Researcher: The target is small ribosomal subunit protein bS20 from Verrucomicrobiota: MANTKSAAKRSRQSLARAHQNRSVRTRLRTLQKRVHSTAKPDAEQIRSLISALDKAAKRGIIHRNAADRRKARLNAFIASGGRK

The starting nanobody is: QVQLQESGGGLVQAGGSLRLSCAASGSISSNYSMGWYRQAPGKQREFVAISYRRYTFYAGSVKGRFTISRDNAKNTVYLQMNSLEPEDTAVYYCNVFDSSSNYWGQGTQVTVSA

The predicted pose of the binder on its target:
């Protein structure tokens, strides 16, 4: 092995990034579920979900296409008048 | 604290147009939303439109007839209301959502006569 300390450091950094990415994805799912469970989504819910999607896409945590699909779903949900 | 001033309401015949304005002043962050809600007599307040960053969203009942726009330099939101119908009669409220707080204007009356 070339350098055990360097390999261990890279492994810890990779695990930390994977954990952060999973945490962000979990938060996105939670925000989206909360919005779609609301009878009449409000400005806080809309702003929070859009902001989180844009931030995650900018960081490369989710693909831009996935962020765009989620925004299109939000737009359709709002146009339908929310959950009945 | 955020203060909101609406203007542009009034009486209009069906098929007509109105443009609402709402100026925000006070302590506002760089990451706020502005929007419009309305409340008809005897009904619950309902969502009309919201502007956040480059995104706009509309209630289905106004989509295609109403256009929200925003001048960030003036912290002002506009609602262009075209093809107005009597069912659009309501008090229209400006909303700002900033830093976990909602701010509301006093409202401006829009009345659409048949």
């Amino acid at each position: 092995m070339a350098n055990t300390k360097s390999a261990a450091k890279r492994s810890r950094q990779s695990l930390a990034r994977a954990h952060q990415n999973r945490s962000v994805r979990t938060r996105l799912r939670t925000l989206q579920k909360r919005v779609h469970s609301t009878a009449k989504p409000d400005a806080e819910q809309i702003r929070s979900l859009i902001s989180a999607l844009d931030k995650a896409a900018k960081r490369g945590i989710i693909h831009r296409n996935a962020a765009d699909r989620r925004k299109a779903r939000l737009n359709a949900f709002i146009a339908s008048g929310g959950r009945k | 604290q955020v203060q909101l001033q609406e203007s542009g309401g009034g009486l209009v015949q069906a098929g007509g147009s109105l443009r609402l304005s709402c100026a925000a002043s006070g302590s506002i962050s760089s990451n706020y939303s502005m929007g419009w809600y309305r409340q008809a007599p005897g009904k619950q307040r309902e969502f009309v439109a919201i502007s956040y960053r480059r995104y706009t969203f509309y209630a289905g009942s106004v989509k295609g007839r109403f256009t929200i726009s925003r001048d960030n330099a003036k912290n002002t939101v506009y609602l262009q209301m075209n093809s107005l119908e009597p069912e659009d009669t309501a008090v229209y409220y400006c909303n700002v959502f900033d830093s976990s707080s909602n701010y509301w204007g006093q409202g401006t009356q829009v009345t659409v006569s048949a």

Where do they meet?

Modeller: On a helical target surface, with hydrophobic I46, I50, L74 and I78 bordered by charged E44, R47, D54 and K71. The binder uses mainly CDR2, helped by CDR1, CDR3 and the framework. Numbering is sequential along each chain. All structures and effects described here are computed, not measured.

Researcher: True or false: the Y55F, S99G variant binds less tightly than the starting design.

Modeller: True, it is predicted to bind less tightly. Y55 in CDR2 lies against target I50 and hydrogen-bonds to D54 and K71, while S99 in CDR3 has no stable contact. Phenylalanine lacks the hydroxyl for such bonds, a possible cost, but the variant has no reliable placement to inspect.

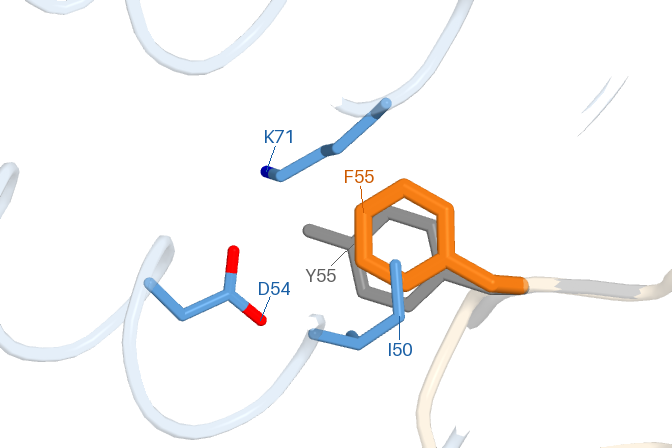
Y55F laid onto the earlier pose near target I50, D54 and K71, with the old side chain gray, the new orange and target residues blue. Only one of the repeated predictions is pictured each time, with dashes for its possible hydrogen bonds; the text follows the consensus of the predictions, so the two can differ.

Researcher: Would F57L with F97H be worth keeping?

Modeller: No, predicted binding declines. F57 covers target I46, I50, L74, N75 and I78, and F97 rests on A43, E44 and R47. Smaller leucine and more polar histidine may fit these surfaces less well, though the variant's position is uncertain.

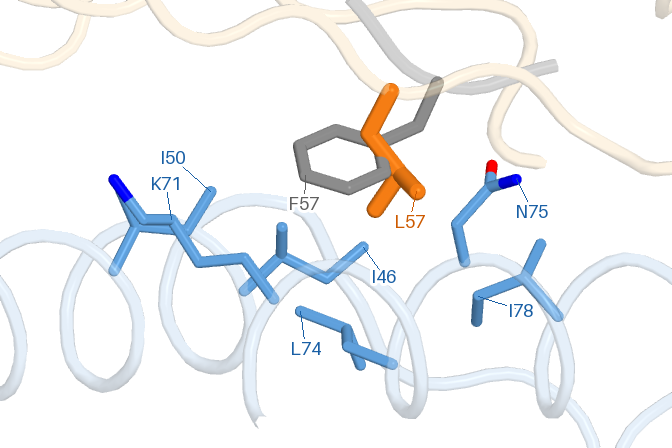
F57L near target I46, I50, L74, N75 and I78.

Researcher: Does binding rise after Y52T and R53H?

Modeller: No, it is expected to fall. In CDR2, Y52 packs against target R47 and I50, and R53 forms a salt bridge with D54. No trustworthy pose emerges, but threonine is shorter and histidine mostly uncharged, so both contacts may suffer.

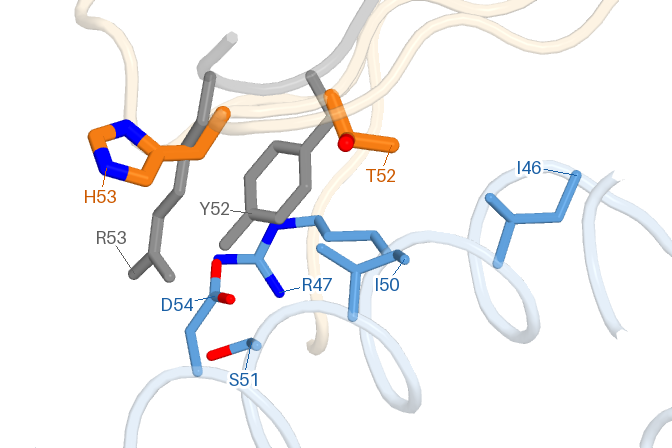
Y52T and R53H laid onto the earlier pose near target R47, I50 and D54.

Researcher: Do T56V and F57I compromise recognition?

Modeller: Yes, predicted recognition is compromised, with no dependable pose. T56 only grazes target N75. Branched isoleucine may be a poor stand-in for F57's flat ring on the hydrophobic patch, though either substitution could be responsible.

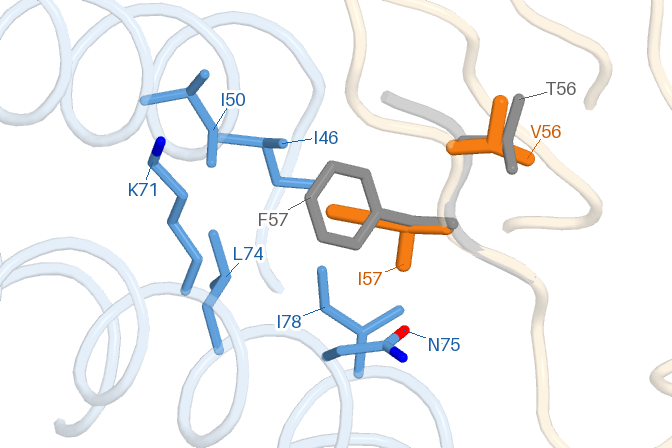
F57I and T56V laid onto the earlier pose near target I46, I50, L74, N75 and I78.

Researcher: I'm considering ordering F97D with N102S. Better or worse?

Modeller: Worse; predicted binding drops, so the starting design remains the incumbent. Both positions are in CDR3, where N102 just brushes target A43. Aspartate replaces F97's ring with a charge near both target E44 and R47, but an uncertain pose leaves the cause open.

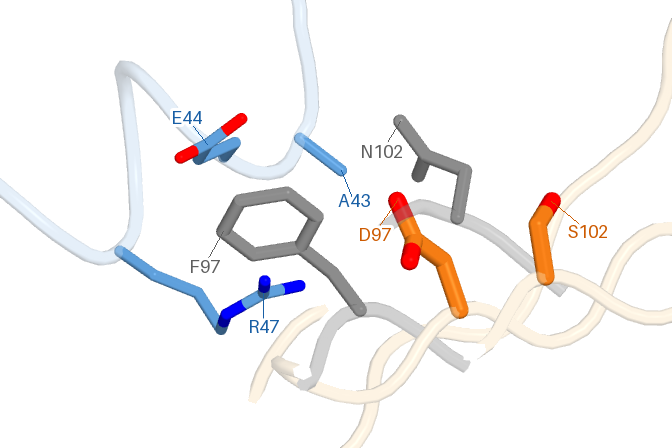
F97D and N102S near target A43, E44 and R47.

Researcher: True or false: Y55F with F57A binds less tightly than the incumbent.

Modeller: False; it is predicted to bind far more tightly and becomes the incumbent. F55 gives up tyrosine's hydrogen bonds and spreads across target I46, I50, K71, L74, N75 and I78, while A57 keeps only I78. The binder's T56 gains a backbone hydrogen bond to target N75, and its Y37 loses one to A43. Y55F fares worse alongside S99G with F57 present, so I infer that alanine makes room for F55 to take over the patch.

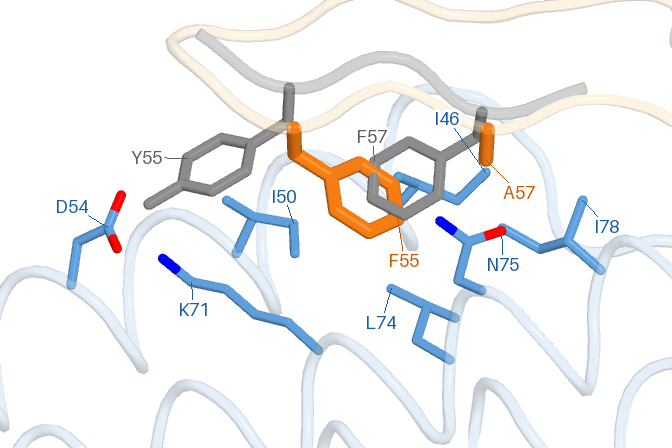
Y55F and F57A near target I46, I50, D54, K71, L74, N75 and I78.

Researcher: If N31S and F55Y were adopted, would they be worth keeping?

Modeller: No, modelled binding declines sharply, and the placement becomes unreliable. N31 in CDR1 has a backbone hydrogen bond with target R47. With A57 present, the ring at 55 sits on largely hydrophobic surface, where a hydroxyl may be costly to bury.

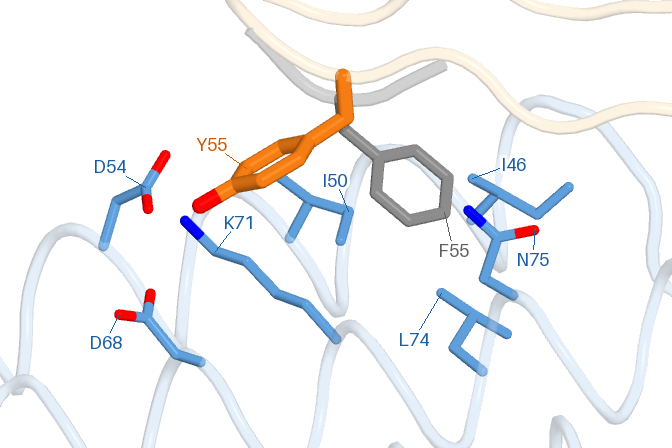
F55Y laid onto the earlier pose near target I46, I50, K71, L74 and N75.

Researcher: Determine whether binding rises after N31Y and F55M.

Modeller: No, it falls steeply in the prediction, with no convincing pose. Flexible methionine may not reproduce F55's broad packing, and bulky tyrosine could disturb N31's contact with target R47. The effects cannot be separated.

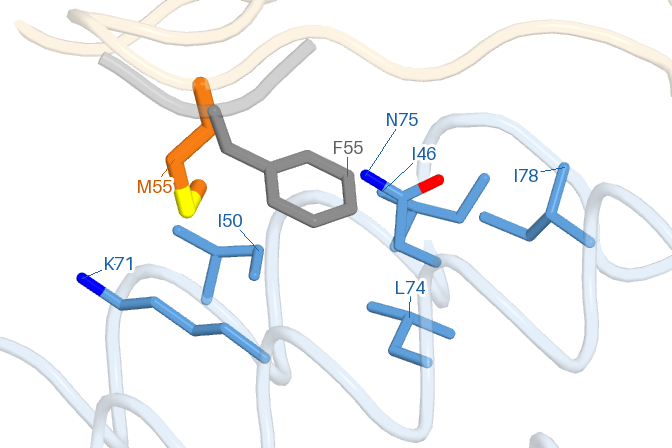
F55M laid onto the earlier pose near target I46, I50, L74, N75 and I78.

Researcher: Is recognition compromised by I50V and Y58W?

Modeller: Yes, severely, according to the prediction. The binder's I50 packs against target A43 and I46, whereas shorter valine merely grazes I46. W58, like Y58, hardly reaches target I78 and A79. Lost packing at 50 is the visible change, though tryptophan may contribute.

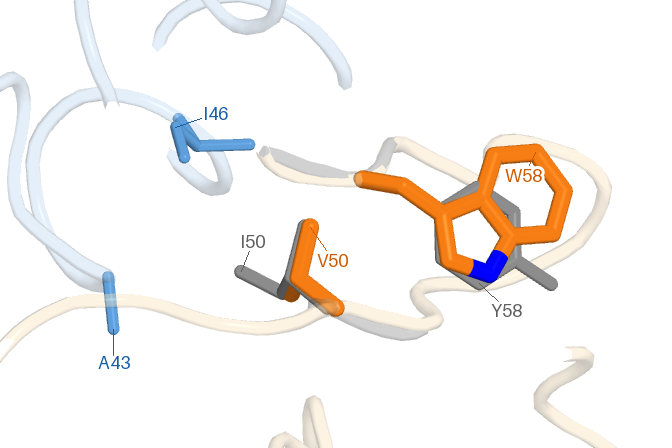
I50V and Y58W, with target A43 and I46.

Researcher: Suppose I order Y52R with S99T. Does it bind better or worse?

Modeller: Much worse, as predicted, and it has no settled pose. Y52 now lies against target R47, I50 and S51, while S99 only skims R47. Arginine would replace that ring with a positive charge beside R47, which plausibly repels it.

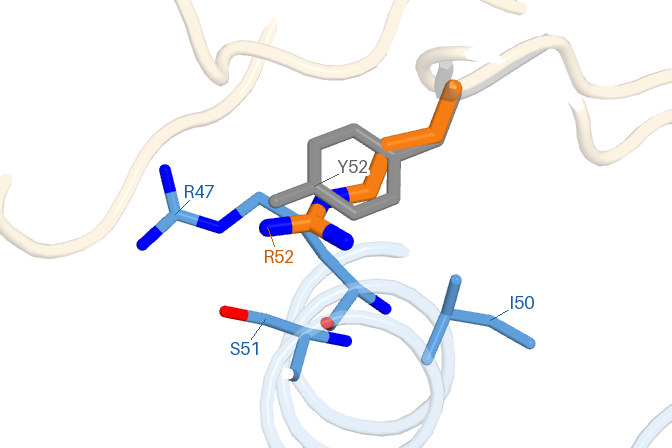
Y52R laid onto the earlier pose near target R47, I50 and S51.

Researcher: True or false: A57D with F97S binds less tightly than the incumbent.

Modeller: True, far less tightly in the prediction, and in a different orientation. D57 forms a salt bridge with target R73 instead of touching I78. S97 leaves target A43, E44 and R47 and only brushes N75. A charge probably suits the hydrophobic patch poorly.

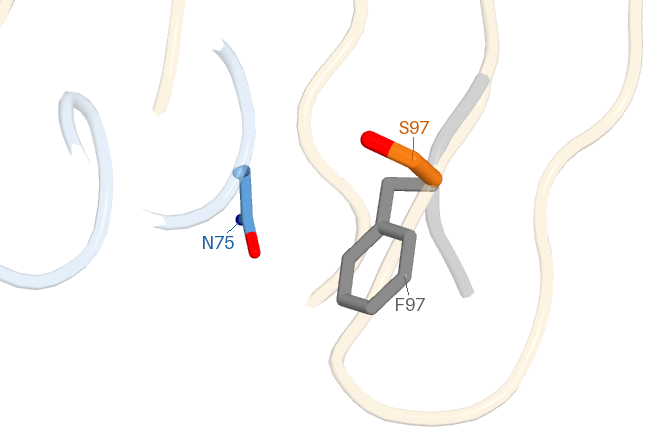
F97S near target N75, with the old binder laid onto the new pose.

Researcher: Would N31D with F97D be worth adopting?

Modeller: Yes, predicted binding improves, making this the incumbent. D97 still packs against target A43 and E44 and forms a salt bridge with R47. The binder's D98 gains a backbone hydrogen bond to R47, while position 31 loses its own. Charge pairing is a likely explanation, though neither substitution is isolated. F97D fares worse with N102S in the starting design, so context seems to matter.

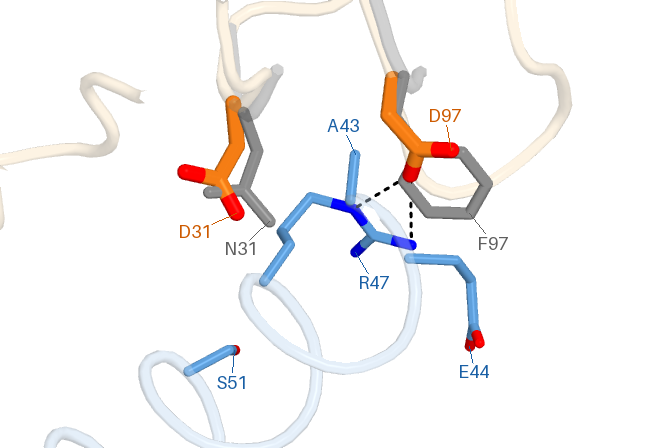
F97D and N31D near target A43, E44, R47 and S51.

Researcher: Does binding rise after S99G and S100N?

Modeller: No, predicted binding stays about flat, and the incumbent stands. In CDR3, position 99 still skims target R47 and 100 has no lasting contact. Other changes may cancel out: the binder's D31 gains a salt bridge to R47, D98 loses its hydrogen bond, and D97 and R53 lose some packing.

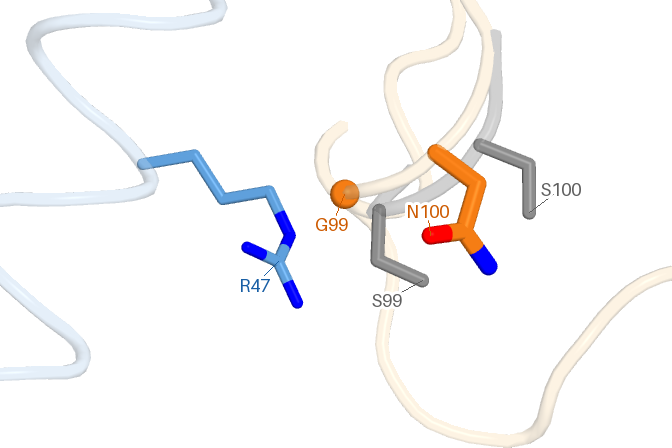
S99G and S100N, with target R47.

Researcher: Do I50M and F55Y compromise recognition?

Modeller: Yes, predicted recognition is badly compromised, leaving no credible pose. Methionine changes the shape resting on target A43 and I46, and tyrosine again brings a hydroxyl to the hydrophobic patch. Both F55Y variants fare poorly, which suggests, without proving, that the hydroxyl is unwelcome.

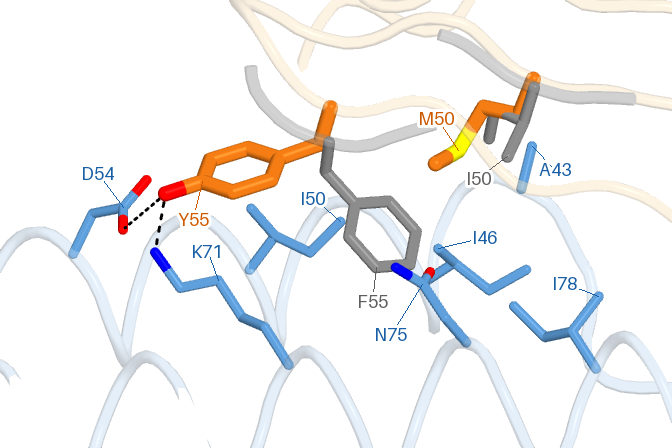
F55Y and I50M near target A43, I46, I50, K71, N75 and I78.

Researcher: If I order Y52S with R53K, is it better or worse?

Modeller: Far worse; predicted binding drops and the pose shifts. Neither new residue holds a contact, so Y52's packing and R53's salt bridge to target D54 vanish, although lysine keeps the charge. Framework Y37 and F47 gain packing, but the binder's I50 and F55 both leave target I46.

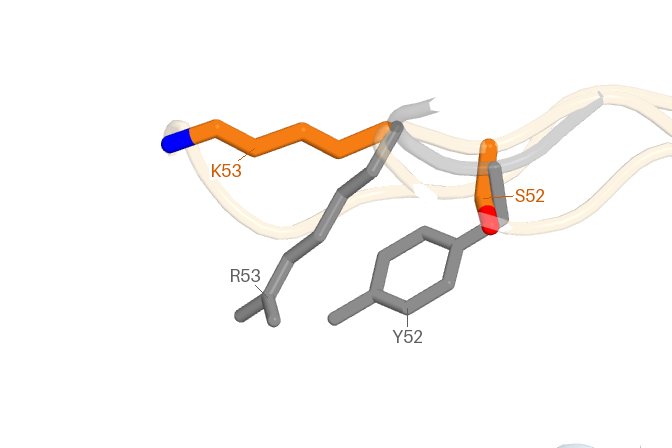
Y52S and R53K, with the old binder laid onto the new pose and no target residue close enough to draw.

Researcher: True or false: I50F with Y52W binds less tightly than the incumbent.

Modeller: True, it is predicted to bind much less tightly. F50 adds target R47 to its contacts, and W52 moves onto target I50, K71, L74, N75 and I78. The larger rings may crowd the interface, since the binder's R53 loses its salt bridge to D54 and F55 loses contact with N75.

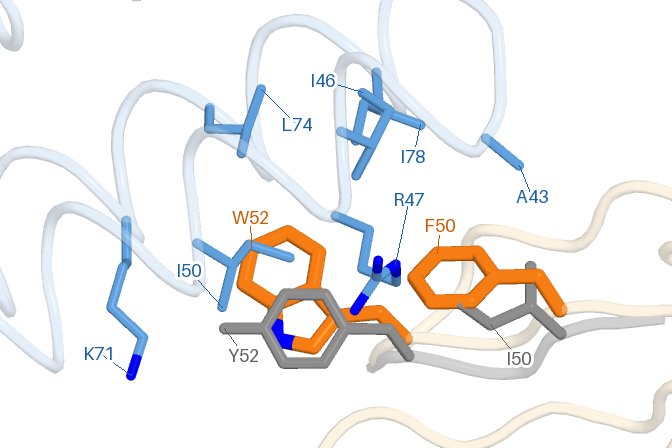
Y52W and I50F near target A43, I46, R47, I50, L74 and I78, with the old binder laid onto the new pose.

Researcher: Which design is best overall?

Modeller: The one carrying N31D, Y55F, F57A and F97D, with a confidently modelled interface and predicted binding far above the start: QVQLQESGGGLVQAGGSLRLSCAASGSISSDYSMGWYRQAPGKQREFVAISYRRFTAYAGSVKGRFTISRDNAKNTVYLQMNSLEPEDTAVYYCNVDDSSSNYWGQGTQVTVSA

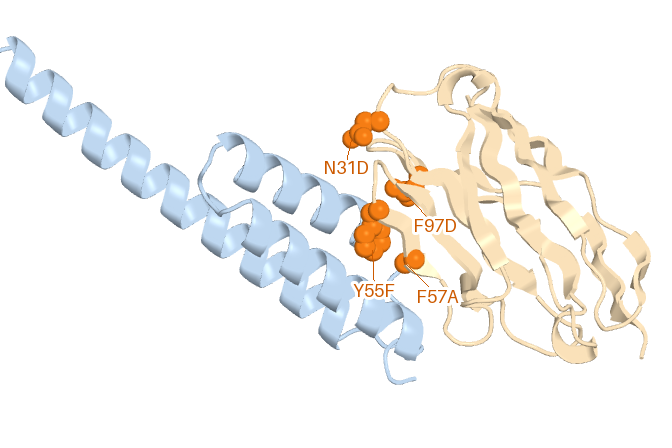
The final complex, with the target pale blue, the binder pale orange and side chains differing from the start as orange spheres.

Researcher: What does this target want from a binder?

Modeller: The predictions favor phenylalanine at binder position 55, covering target I46, I50, L74 and I78, with a small alanine at 57. Around that core they favor isoleucine at 50 against target A43 and I46, tyrosine at 52 against R47, and arginine at 53 paired with D54. With the core in place, they favor aspartates at 31 and 97, the latter pairing with target R47. Binder F47 adds packing, and T56, G60 and D98 add backbone hydrogen bonds.

They disfavor variants that put a hydroxyl or charge on the hydrophobic patch, resize binder positions 50 or 52, or bring a positive charge beside target R47. Because every substitution comes in a pair, these preferences are inferences about combinations.